A tryptophan on a strand of the KTSC domain-containing protein from Solirubrobacter is the landmark of this site: several side chains of the starting nanobody gather around its ring. All structures and binding outcomes here come from a model, and none is measured.

Target sequence: MTTSTHELAHRANDGISVTMSWDAVTDRVTVAVTDSKTDDAFEVVVAPGERAMDVFHHPYAYRAVREDRSGARLVQTT

Starting nanobody: QVQLVESGGGLVQAGGSLRLSCAASGSTLESSNQGWYRQAPGKQRELVAAIIPQELLYYADSVKGRFTLSRDNAKNTVYLQMNSLKPEDTAVYYCNVRPGTTYWGQGTQVTVSS

The two are predicted to dock like this:
């Protein structure tokens, strides 16, 4: 059995952990965030045309972009 | 139809350096993502390093800091610079392109003596 998912980058500060991973089979890049202070967690799949390092450094901004694309109407807060 | 040719392997003492080349014809590497793999005798082929979407680079933990990928689009060639080589780096090295490729060449043998 070969592992297809690989960690590309990781950072953690002030209870927030951000991990960028790459699936070598699908070429999908995913940024996963956990916040130990609020128990919040989410993932962002990096879309075509997006810069993966921008998603890695600004995951909350890209979370908001994904919520606008989800097909559910969301009230914008910013 | 893309053709990939690996070269640059050889025999080198531990601590030495080699630069592997992967030259492509029939298609440009600029429009694809490339990976270097290796296979030692009796072991499964493993991913060593890759160029992935949005110009990110992946390196296996065993080579991180010692191996460097680069691509020269004018020459349609990907390079793997291997420094501080160790006997456990001994393997046949292969390059491949993504997406959708099943093309594996004959590879290039790297042998690192202690």
């Amino acid at each position: 059995m070969t592992t297809s998912t690989h960690e590309l980058a990781h950072r953690a500060n002030d209870g927030i952990s951000v991990t960028m991973s790459w699936d070598a089979v699908t070429d999908r890049v995913t940024v996963a965030v956990t916040d130990s202070k609020t128990d919040d967690a989410f993932e962002v799949v990096v879309a075509p045309g997006e810069r993966a390092m921008d998603v890695f450094h600004h995951p909350y901004a890209y979370r908001a972009v994904r919520e606008d694309r989800s097909g559910a109407r969301l009230v914008q807060t910013t | 139809q893309v053709q990939l040719v690996e070269s640059g392997g050889g025999l080198v003492q531990a601590g030495g350096s080699l630069r592997l080349s992967c030259a492509a014809s029939g298609s440009t590497l600029e429009s694809s993502n490339q990976g270097w793999y290796r296979q030692a005798p009796g072991k499964q082929r493993e991913l060593v390093a890759a160029i992935i979407p949005q110009e990110l680079l992946y390196y296996a933990d065993s080579v991180k800091g010692r191996f460097t990928l680069s691509r020269d689009n004018a020459k349609n060639t990907v390079y793997l610079q291997m420094n501080s080589l160790k006997p456990e780096d001994t393997a046949v090295y292969y390059c491949n392109v993504r997406p959708g490729t099943t093309y594996w060449g004959q590879g290039t043998q790297v042998t690192v003596s202690s």

That tryptophan is target Trp22. Numbering runs sequentially along each chain, not by an antibody scheme. Each trial edits the current lead, the best binder design so far.

Problem: Binder Gln54, in CDR2, touches target Val46 and hydrogen-bonds to the target backbone at Ala47. Is glutamine 54 to asparagine a gain-of-binding edit?

Solution: No, it is predicted to be neutral. The shorter amide bonds to the backbone of target Glu50 instead, perhaps an even trade.

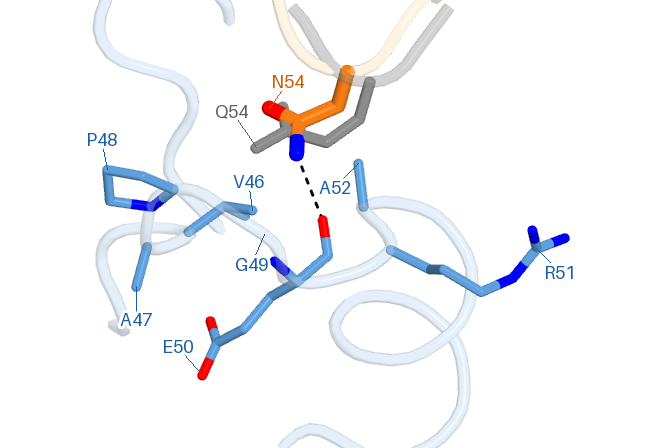
Glutamine 54 (gray) to asparagine (orange), with target residues including Val46, Ala47 and Glu50 in blue. The close-ups each come from a single predicted structure, whose polar contacts are dashed; a bond that most other predictions lack is treated as absent in the text.

Problem: Binder Ile52, in CDR2, rests against target Leu8 and Trp22. Does isoleucine 52 to valine make a better binder?

Solution: No, the two are modelled as on par, so isoleucine stays. The variant's placement is too uncertain to explain why.

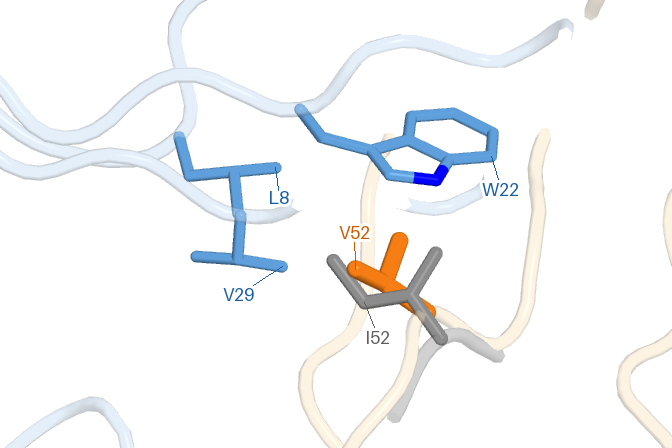
Isoleucine 52 to valine, with target Leu8, Trp22 and Val29.

Problem: Binder Ala50, in CDR2, touches target Trp22. Does alanine 50 to tyrosine leave affinity intact?

Solution: No, predicted affinity drops. No reliable pose emerges, but a large ring may not fit where a methyl group meets the tryptophan.

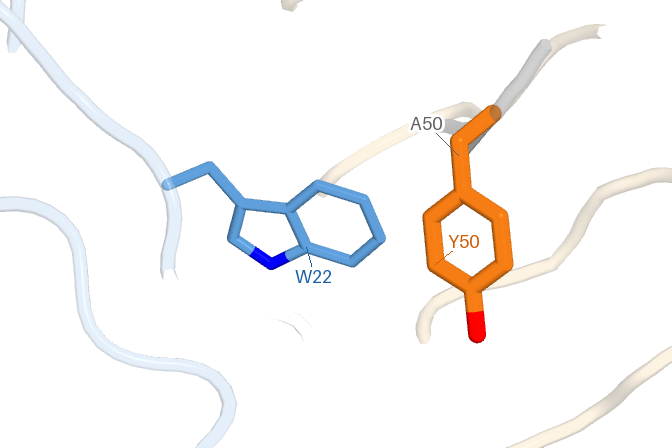
Alanine 50 to tyrosine, with target Trp22.

Problem: Binder Leu56, in CDR2, lies against target Met20 and Ala52. Does leucine 56 to valine gain binding?

Solution: No, computed binding weakens. The new contacts are uncertain, though valine may be too short for this hydrophobic patch.

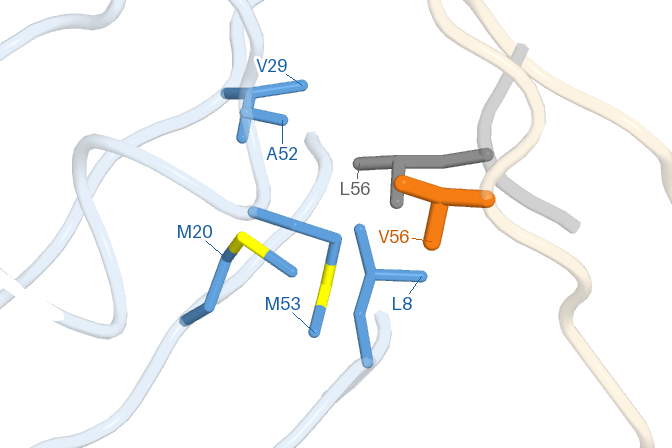
Leucine 56 to valine, with target Leu8, Met20 and Ala52.

Problem: Binder Asn33, in CDR1, only grazes target Asp27. Is the asparagine 33 to threonine version better than the current lead?

Solution: Yes, it is predicted to bind better and becomes the current lead. Thr33 meets target Trp22 and hydrogen-bonds to target Asp27, plausibly because it offers both a methyl and a hydroxyl. Binder Arg98 trades its salt bridge with target Asp27 for a bond to the target's Val25 backbone. Binder Pro53 and Tyr58 lose contact with target Asp27 and Trp22, respectively.

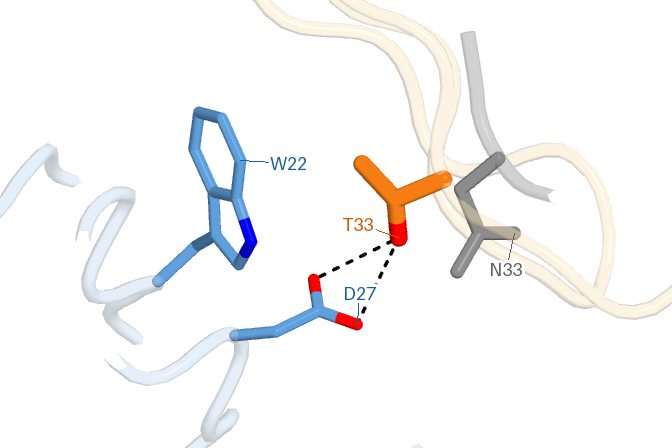
Asparagine 33 to threonine, with target Trp22 and Asp27.

Problem: Binder Thr33 now engages target Trp22 and Asp27. Does threonine 33 to tyrosine preserve affinity?

Solution: No, predicted affinity falls sharply. The variant cannot be placed reliably, and tyrosine is probably too bulky to position its hydroxyl as threonine does.

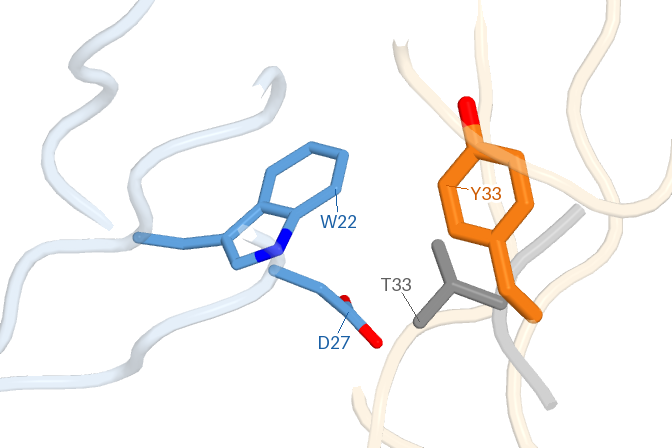
Threonine 33 to tyrosine, with target Trp22 and Asp27.

Problem: Binder Leu56 now touches target Leu8, Met20 and Met53. Should leucine 56 to tyrosine count as a gain in binding?

Solution: No, it is a predicted loss, with an uncertain pose. Since valine also fares worse, the patch seems to prefer leucine's size and shape.

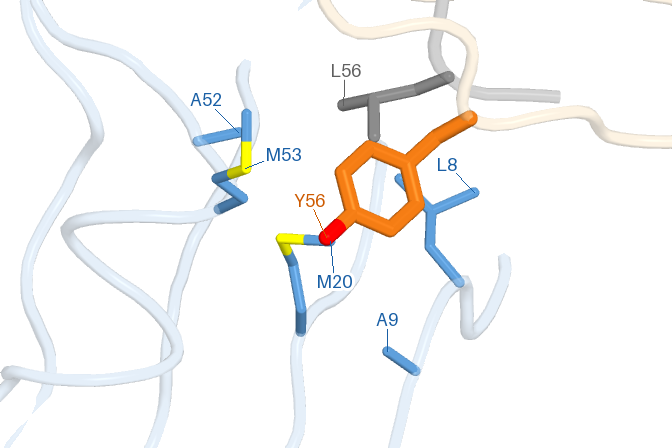
Leucine 56 to tyrosine, with target Leu8, Met20 and Met53.

Problem: Binder Gln54 now bonds to the target's Glu50 backbone and leans on target Arg51. Does glutamine 54 to serine give a better binder?

Solution: No, they are computed to be level, and glutamine stays. Serine only brushes target Glu50, Arg51 and Ala52, while binder Thr33 adds packing against target Asp27. Glutamine's contacts apparently contribute little.

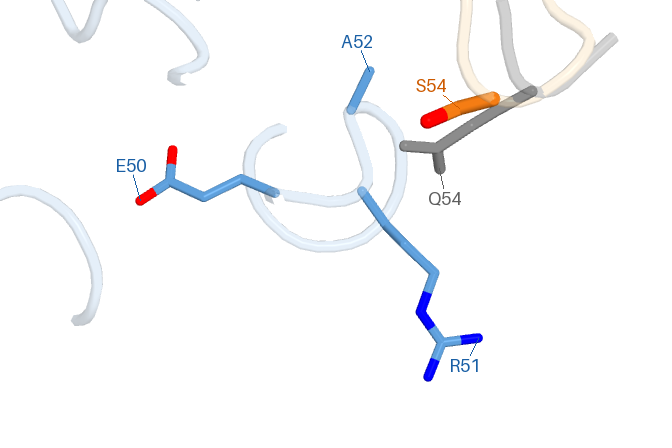
Glutamine 54 to serine, with target Glu50, Arg51 and Ala52.

Problem: Binder Ile52 still contacts target Leu8 and Trp22. With binder Thr33 present, does isoleucine 52 to valine leave affinity intact?

Solution: No, this time modelled affinity drops. Trimming a carbon may loosen the packing, but there is no dependable pose to show why a previously neutral edit now hurts.

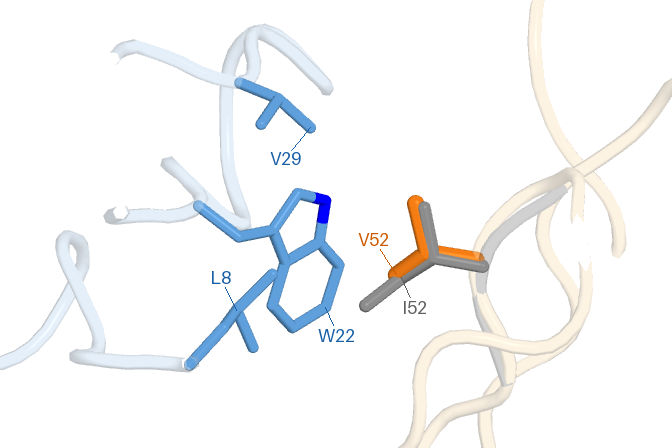
Isoleucine 52 to valine, with target Leu8, Trp22 and Val29.

Problem: Binder Tyr58, in CDR2, lies against target His6 and Leu8, hydrogen-bonding to the histidine. Is tyrosine 58 to alanine a gain-of-binding edit?

Solution: No, predicted binding is about the same, so tyrosine stays. Ala58 touches target Trp22, and binder Gln54 gains a bond to the target's Ala52 backbone. These may compensate, or the ring may be dispensable.

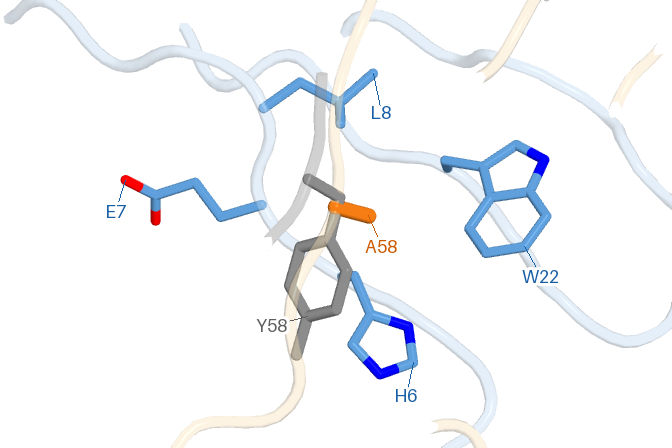
Tyrosine 58 to alanine, with target His6, Leu8 and Trp22.

Problem: Binder Tyr58 retains its contacts with target His6 and Leu8. Does tyrosine 58 to arginine improve on the current lead?

Solution: No, it is modelled as a poorer binder, without a trustworthy pose. A positive charge may be unwelcome among these largely nonpolar neighbours.

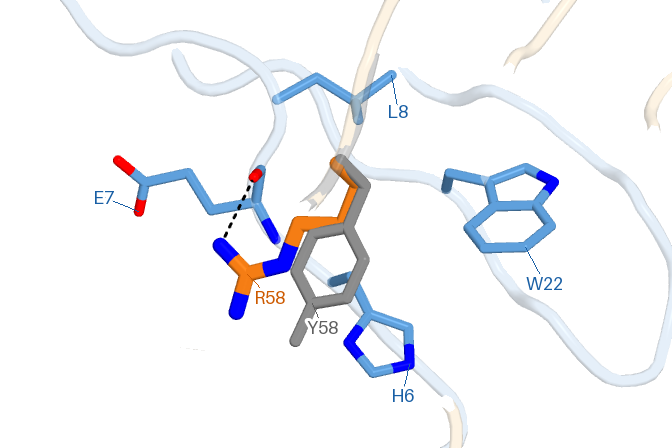
Tyrosine 58 to arginine, with target His6, Leu8 and Trp22.

Problem: Binder Arg98, in CDR3, bonds to the target backbone at Ala24 and Val25 and touches target Val25 and Asp27. Is affinity unchanged by arginine 98 to isoleucine?

Solution: No, predicted affinity actually increases, and the edit is kept. Ile98 nestles against target Trp22, Ala24 and Asp27. Binder Tyr58 regains target Trp22 and binder Pro99 reaches target Asp27, while binder Leu47 leaves target His6. Covering the tryptophan seems worth more than arginine's hydrogen bonds to the loop.

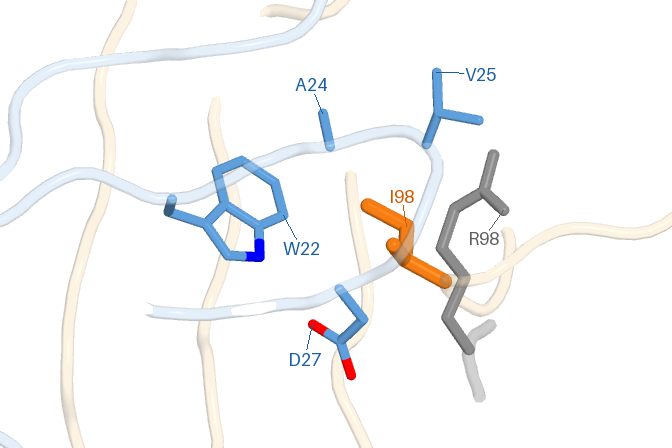
Arginine 98 to isoleucine, with target Trp22, Ala24, Val25 and Asp27.

Problem: Binder Gln54 now touches only target Arg51. Does glutamine 54 to asparagine gain binding here?

Solution: No, it is again neutral in the model and is not kept. Asparagine skims target Glu50 and Arg51, consistent with a peripheral position.

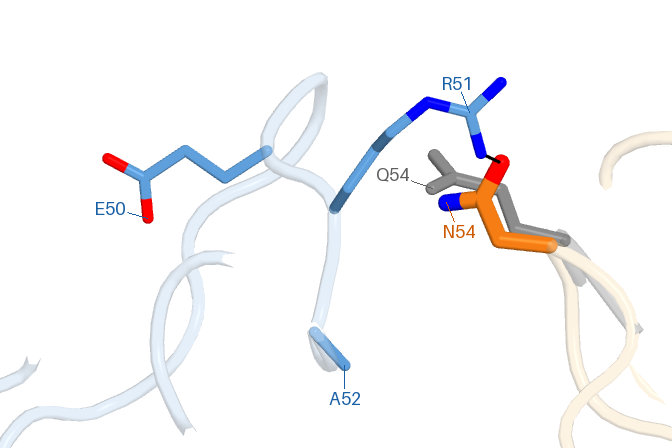
Glutamine 54 to asparagine, with target Glu50, Arg51 and Ala52.

Problem: Binder Pro53, in CDR2, now makes no lasting target contact. Does proline 53 to tyrosine make a better binder?

Solution: Yes, it is predicted to, and this becomes the current lead. Tyr53 contacts target Asp27, Val29 and Val46, hydrogen-bonding to the backbone of the first two. Binder Glu55 takes over target Arg51 from binder Gln54, and also touches target Ala52 and bonds to its backbone. Tyrosine probably fills unused space, and removing proline may let the loop resettle.

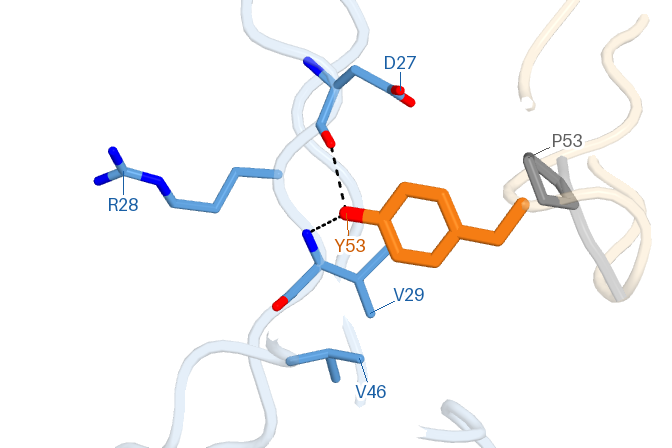
Proline 53 to tyrosine, with target Asp27, Val29 and Val46.

Problem: Binder Glu55, in CDR2, touches target Arg51 and Ala52 and bonds to the target backbone at Ala52 and Met53. Does glutamate 55 to phenylalanine leave affinity intact?

Solution: No, computed affinity drops steeply. Phe55 finds no stable contact, and binder Tyr53 loses target Val46 and its bond to target Val29. A carboxylate likely suits the backbone amides of this helical stretch, which phenylalanine's ring cannot satisfy.

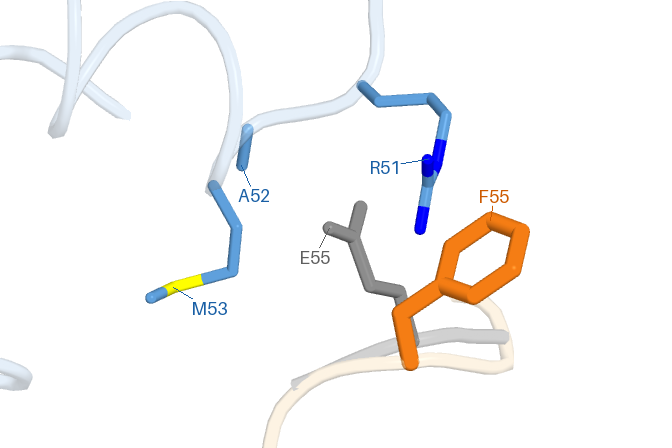
Glutamate 55 to phenylalanine, with target Arg51, Ala52 and Met53.

Problem: Binder Tyr58 touches target His6, Leu8 and Trp22, still bonding to the histidine. Is tyrosine 58 to proline a gain-of-binding edit?

Solution: No, it brings a large predicted loss and no credible pose. Because alanine is tolerated, backbone distortion by proline is a likelier cause than the missing ring.

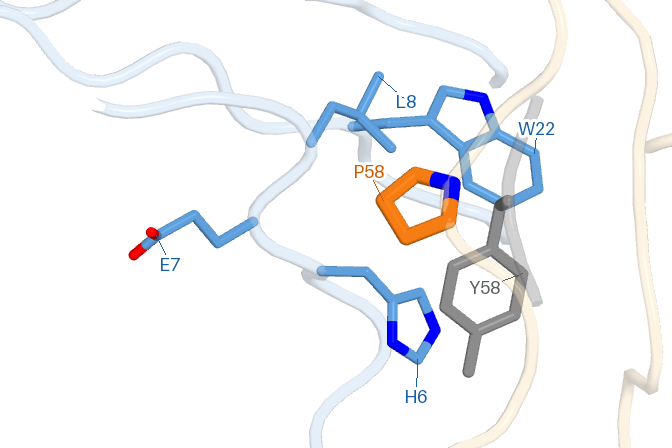
Tyrosine 58 to proline, laid onto the earlier design's pose, with target His6, Leu8 and Trp22.

Problem: Binder Glu55 still holds the target backbone at Ala52 and Met53. Is the glutamate 55 to tyrosine version the better binder?

Solution: No, it is predicted to be poorer. Tyr55 hardly reaches target Glu50, Arg51 and Ala52. Binder Thr33 regains target Trp22, but binder Tyr53 loses target Val46. Even with a hydroxyl, a ring seems unable to replace glutamate's hydrogen bonds.

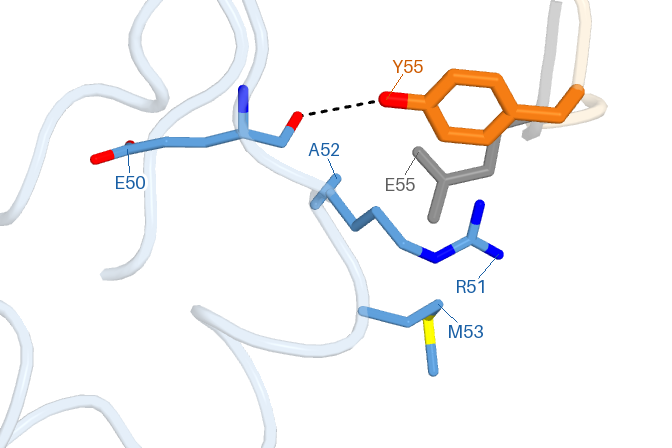
Glutamate 55 to tyrosine, with target Glu50, Arg51, Ala52 and Met53.

Problem: Binder Ser31, in CDR1, has no consistent target contact. Is affinity unchanged by serine 31 to isoleucine?

Solution: No, modelled affinity rises, and the edit is carried forward. Ile31 makes no consistent contact either, while binder Glu55 loses target Arg51 and binder Tyr58 loses target Leu8. The contacts do not explain this gain.

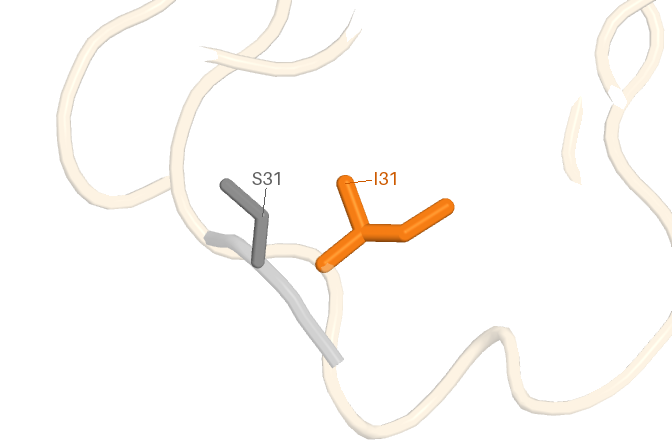
Serine 31 to isoleucine, with no target residue near enough to draw.

Problem: Binder Thr33 touches and hydrogen-bonds to target Asp27. Does threonine 33 to valine gain binding?

Solution: No, predicted binding is far weaker. Val33 touches target Trp22, and binder Ser32 bonds to target Asp27 instead. Binder Leu47 and Tyr58 regain target His6 and Leu8, respectively, but binder Ala50 loses target Trp22 and binder Tyr53 loses packing with target Asp27 and Val46. Valine nearly matches threonine's shape, so the missing hydroxyl is the likely cause.

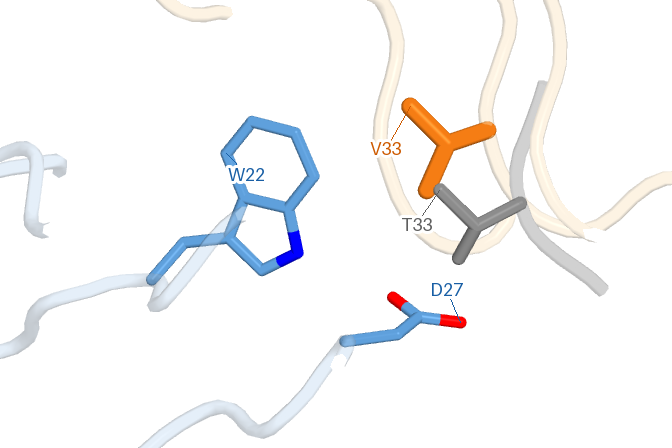
Threonine 33 to valine, with target Trp22 and Asp27.

The best design overall combines serine 31 to isoleucine, asparagine 33 to threonine, proline 53 to tyrosine and arginine 98 to isoleucine. It is predicted to bind far better than the start, with a confidently modelled interface.

Final nanobody: QVQLVESGGGLVQAGGSLRLSCAASGSTLEISTQGWYRQAPGKQRELVAAIIYQELLYYADSVKGRFTLSRDNAKNTVYLQMNSLKPEDTAVYYCNVIPGTTYWGQGTQVTVSS

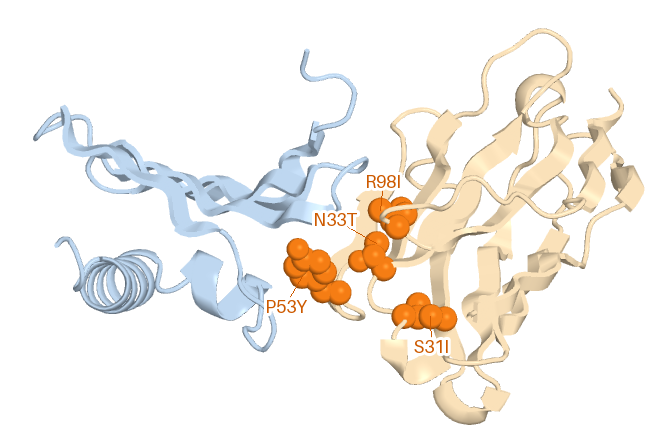
The final complex, with the target pale blue, the binder pale orange and the changed side chains as orange spheres.

The predictions favor a snug hydrophobic cover over target Trp22, supplied by binder Leu47, a small Ala50, Ile52, Tyr58 and Ile98, with binder Leu56 filling the patch at target Leu8, Met20, Ala52 and Met53. Around this core they favor well-placed hydrogen bonds: a compact hydroxyl at binder position 33 for target Asp27, tyrosine at 53 for the target backbone at Asp27 and Val29, and glutamate at 55 for the target backbone at Ala52 and Met53. Isoleucine at binder position 31 helps for unclear reasons, while 54 accepts smaller polar residues and 58 tolerates alanine.

In the binder, the predictions argue against tyrosine at 33, 50 or 56, phenylalanine or tyrosine at 55, valine at 33 or 56, valine at 52 once Thr33 is present, and arginine or proline at 58.